Client: The site on this chemotaxis protein is mostly loop, with exposed backbone and acidic side chains beside aromatic and aliphatic ones. How does a nanobody cover the greasy parts while still satisfying the polar groups?

The target is: MPLPIVIADDSLLARKLLTKALPGGWDVEVTYAANGREALALYRDGKASVMFLDLTMPDMSGYQVLETLRHEDLNTFVIVVSADIQPQAQARVRELGAIAFVAKPVTSEALLPILKEYGLYA

The starting nanobody, numbered sequentially rather than by an antibody scheme, is: QVQLVESVGGLVQPGDSLRLSCAASGPRFNLYPVAWFRQVPGKEREFVSHIIFLGITNYADSVEGRFTISRDSAKRTVYLQMNTLAPEDTAAYYCAARLSADGDPDDTGLYDSWGQGTLVTVSS

Consultant: Every structure and binding outcome here is computed, not measured. At the start, the binder's CDR1 lies along target D73 to F77, CDR2 covers the area around target L120, and CDR3 meets target E117 and Y118. Each trial is compared with the parent, the best design so far, and all mutations are in the binder.

Client: What does A101V do in CDR3?

Consultant: It is predicted to improve binding, so it enters the parent. Valine keeps alanine's backbone hydrogen bond with target E117 and its contact with Y118, and also reaches target G119. The added methyl groups probably fill spare room at the end of that helix.

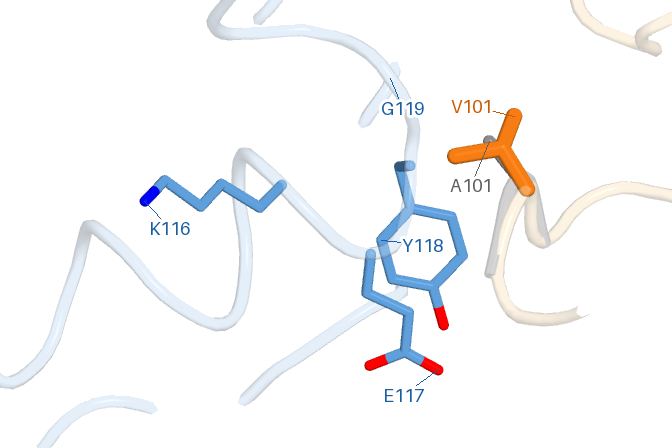
A101V beside target K116 to G119, with the old side chain gray, the new one orange and target residues blue. In every panel, a dashed line is a polar contact in that particular model; the discussion ignores those that don't recur across predictions.

Client: And L31G, in CDR1?

Consultant: Predicted binding is much weaker. Leucine rests against target N75, T76 and F77, whereas with glycine the nanobody cannot be placed reliably. Losing that nonpolar cover is a likely cause, and glycine may also loosen the loop.

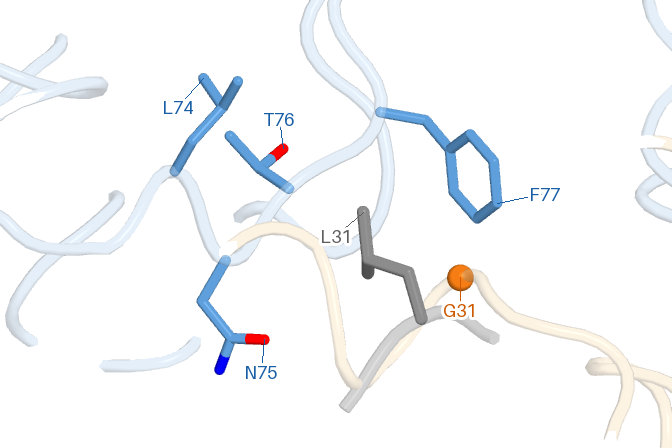
L31G with target L74, N75, T76 and F77.

Client: How does R28F fare in the same loop?

Consultant: It is predicted to impair binding greatly. Arginine pairs backbone to backbone with target D73 and hydrogen bonds to the backbone of target G97. Phenylalanine still touches target L74 and G97 but loses those bonds, and binder F29 loses its backbone bond to target N75. A salt bridge gained between binder R76 and target D73 apparently cannot compensate.

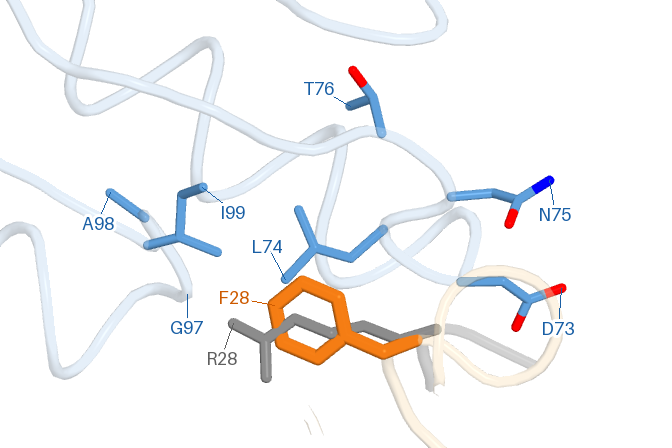
R28F with target D73 to T76 and G97 to I99.

Client: What about S100V in CDR3?

Consultant: Predicted binding is weaker, so serine stays. Its hydrogen bond to the backbone of target E117 gives way to simple packing against E117 and Y118. Valine has no hydroxyl, and the packing seems a poor trade.

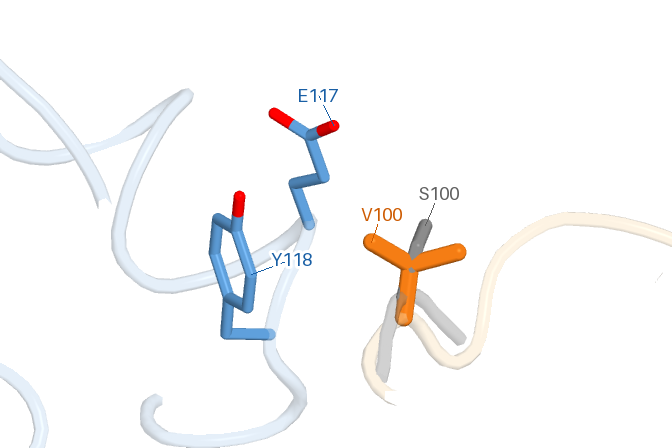
S100V next to target E117 and Y118.

Client: What happens with L31S?

Consultant: A large loss of binding is predicted. Leucine fits against target N75 to F77, but the serine variant finds no dependable arrangement. Serine is probably too short and polar to cover the target's phenyl ring.

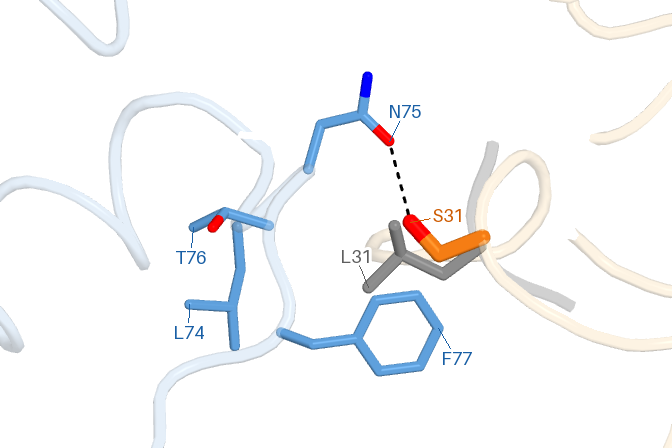
L31S alongside target L74 to F77.

Client: And L99M in CDR3?

Consultant: Predicted binding is essentially unchanged, and the parent keeps leucine. Both side chains touch target Y118, and the longer, flexible methionine also reaches target F77. An added contact need not bring a net gain.

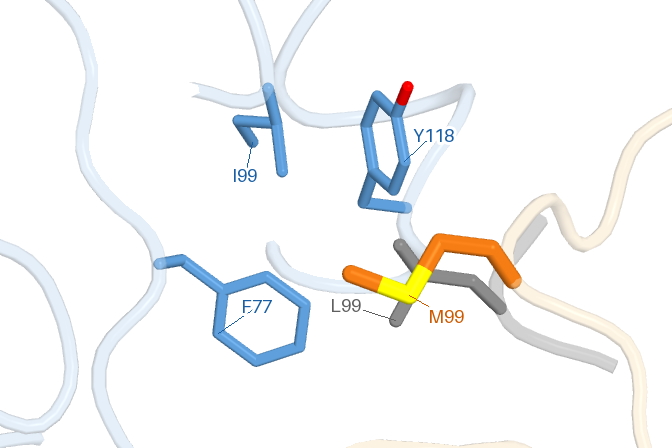
Binder mutation L99M with target F77, I99 and Y118.

Client: What comes of L31N?

Consultant: It is predicted to impair binding severely. The modelled complex becomes uncertain, so no new contacts can be described. Asparagine is near leucine in size, which suggests that the patch at target F77 needs nonpolar character as well as bulk.

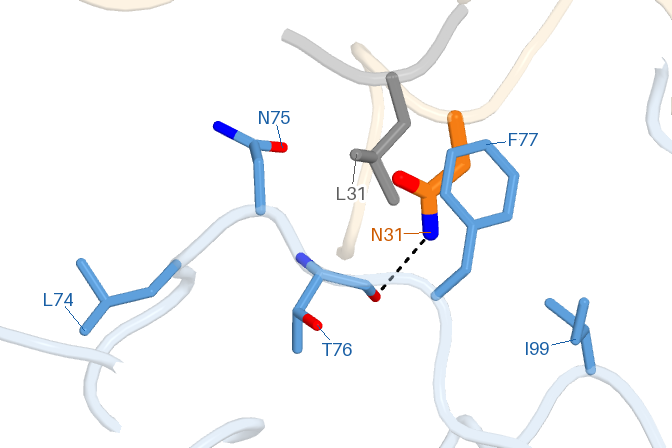
L31N with target L74 to F77 and I99.

Client: How about R28Y?

Consultant: Predicted binding is weaker than the parent's. Tyrosine does hydrogen bond to the backbone of target G97, but its packing moves to target T76, F77 and I99. The backbone pairing with target D73 disappears, as does binder F29's contact with that residue. Keeping the G97 bond may be why tyrosine costs less than phenylalanine.

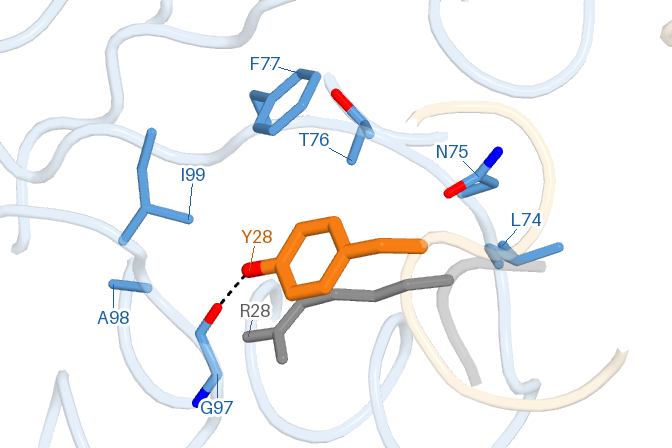
R28Y among target L74 to F77 and G97 to I99.

Client: What does V101F give?

Consultant: Much weaker predicted binding. Valine sits against target Y118 and G119 while its backbone bonds to E117, but the phenylalanine variant has no trustworthy placement. The ring may be too large to let the backbones stay close.

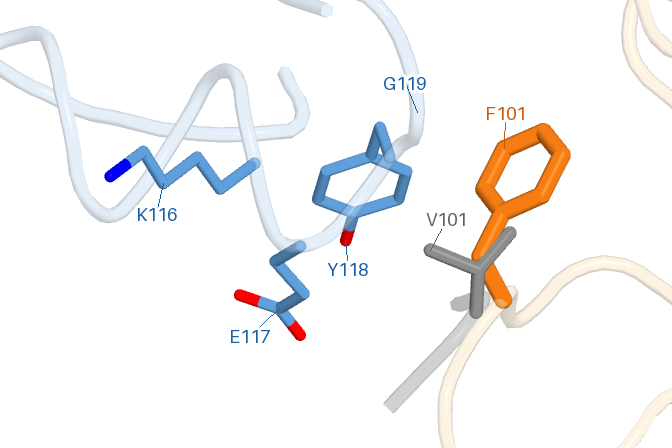
V101F beside target K116 to G119.

Client: And V101I?

Consultant: Predicted binding is stronger, and this becomes the parent. Isoleucine retains the backbone bond with target E117 and the contact with G119, though not the one with Y118. Binder S100 now touches and hydrogen bonds to target E117, giving up its bond to that residue's backbone. A slightly longer branched side chain may seat this stretch of CDR3 better.

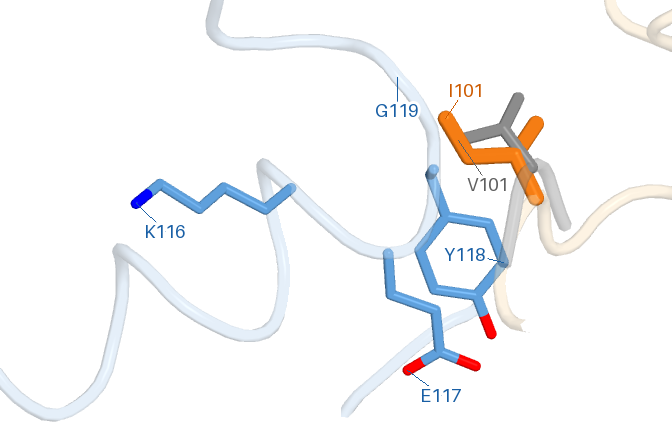
V101I with target K116, E117, Y118 and G119.

Client: What does L31N do in this parent?

Consultant: Again it is predicted to impair binding greatly. Leucine still lies against target N75, T76 and F77, and asparagine again leaves the placement unresolved. The change in CDR3 does not appear to relax the requirement in CDR1.

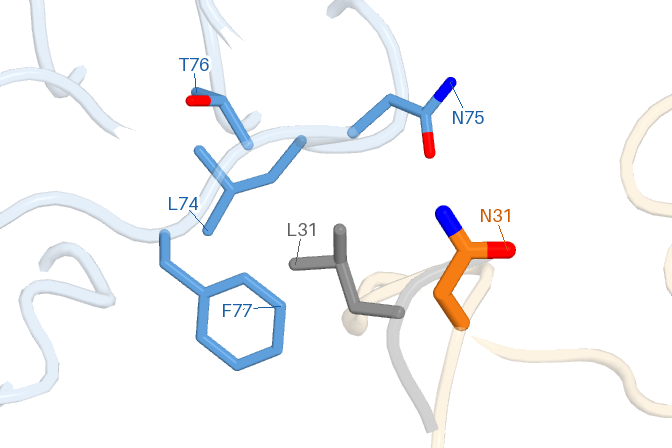
L31N near target L74 to F77.

Client: How does S100E turn out?

Consultant: Predicted binding falls sharply. Serine hydrogen bonds to target E117, while glutamate yields no credible complex. A longer, negative side chain beside target E117 and binder D102 would plausibly be repelled, and it cannot donate serine's hydrogen bond.

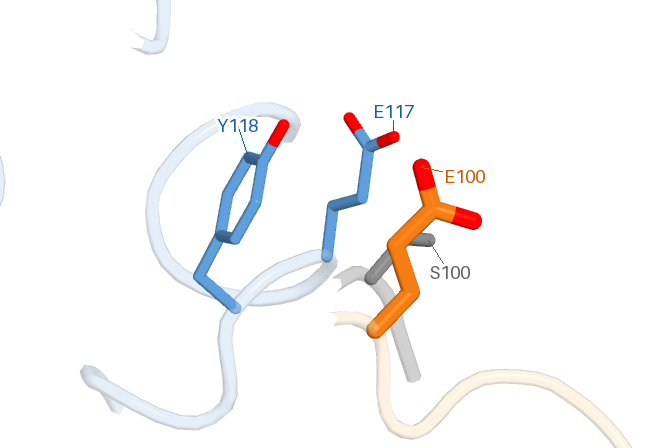
S100E beside target E117 and Y118.

Client: What about G26I in CDR1?

Consultant: Binding is predicted to be far weaker. Glycine only grazes target D73, and the variant's position on the target is uncertain, so contacts do not explain this. Perhaps the loop needs a backbone shape that a branched residue cannot easily adopt.

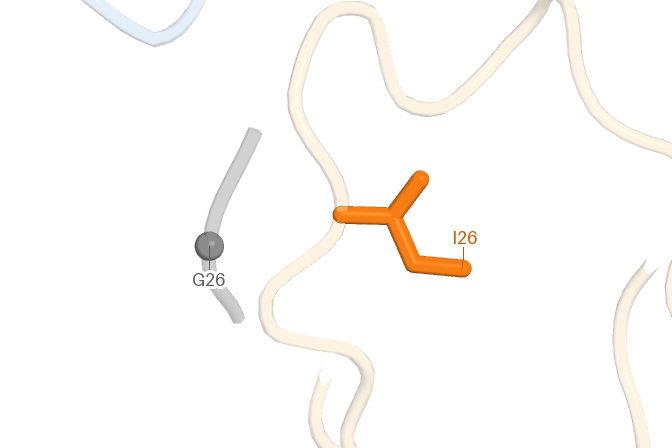
G26I, with the variant laid onto the parent's pose and no target residue near enough to draw.

Client: What is the effect of L31D?

Consultant: Predicted binding is much weaker, so leucine remains. It covers target N75, T76 and F77, while the aspartate variant cannot be positioned with any certainty. Burying a charge against the ring of target F77 is probably costly, and like glycine, serine and asparagine, aspartate lacks leucine's nonpolar bulk.

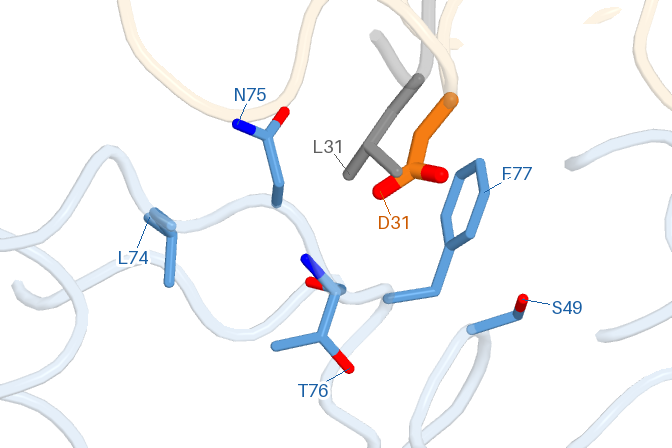
L31D with target S49 and L74 to F77.

Client: And P33A, also in CDR1?

Consultant: It is predicted to improve binding greatly, and it is carried forward. Neither proline nor alanine makes steady contact with the target, although binder I101 gains contact with target Y118. That hardly explains so large an effect. Removing proline's ring may let the binding loops settle more favorably.

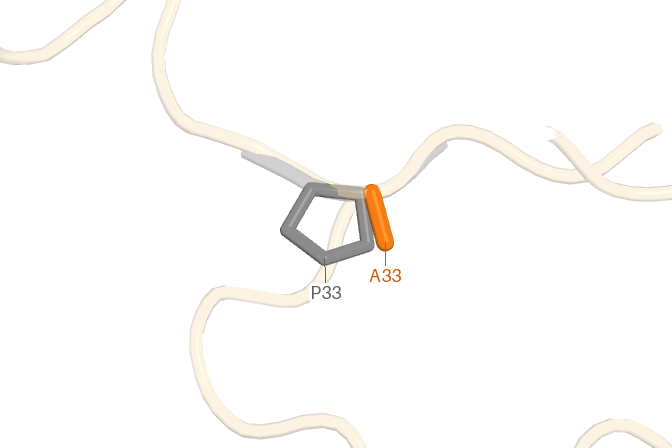
P33A, with no target residue close enough to be shown.

Client: Which design is best overall?

Consultant: The one with P33A+A101I, whose predicted binding is much stronger than the starting design's and whose interface is modelled with confidence.

Its sequence is: QVQLVESVGGLVQPGDSLRLSCAASGPRFNLYAVAWFRQVPGKEREFVSHIIFLGITNYADSVEGRFTISRDSAKRTVYLQMNTLAPEDTAAYYCAARLSIDGDPDDTGLYDSWGQGTLVTVSS

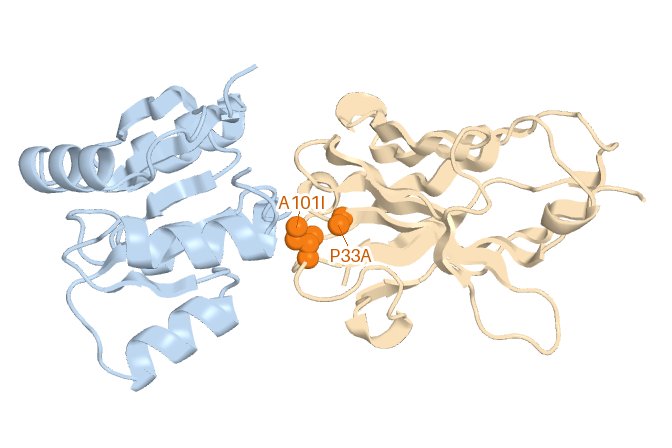
The whole final complex, with the target pale blue, the binder pale orange and the side chains changed by P33A+A101I as orange spheres.

Client: So what does this target want from a binder?

Consultant: The predictions favor a nonpolar center with hydrogen bonds on either side. Binder L31, F53 and L99 gather around target F77, with binder L54 on target G119 and L120. Position 31 favors leucine over every small or polar replacement tried, while 99 also accepts methionine. Binder F53 and L54 are untested, so their roles rest on contacts alone.

On one side, the backbone of binder R28 to N30 bonds to target D73 and N75, and arginine reaches the backbone of target G97. On the other, target E117 to G119 favor a small hydrogen bond donor at binder position 100 and a branched aliphatic residue at 101, preferably isoleucine. Away from direct contact, alanine is favored over proline at binder position 33.

In the binder, the predictions argue against phenylalanine or tyrosine at 28, small, polar or acidic residues at 31, valine or glutamate at 100, phenylalanine at 101, and isoleucine in place of G26.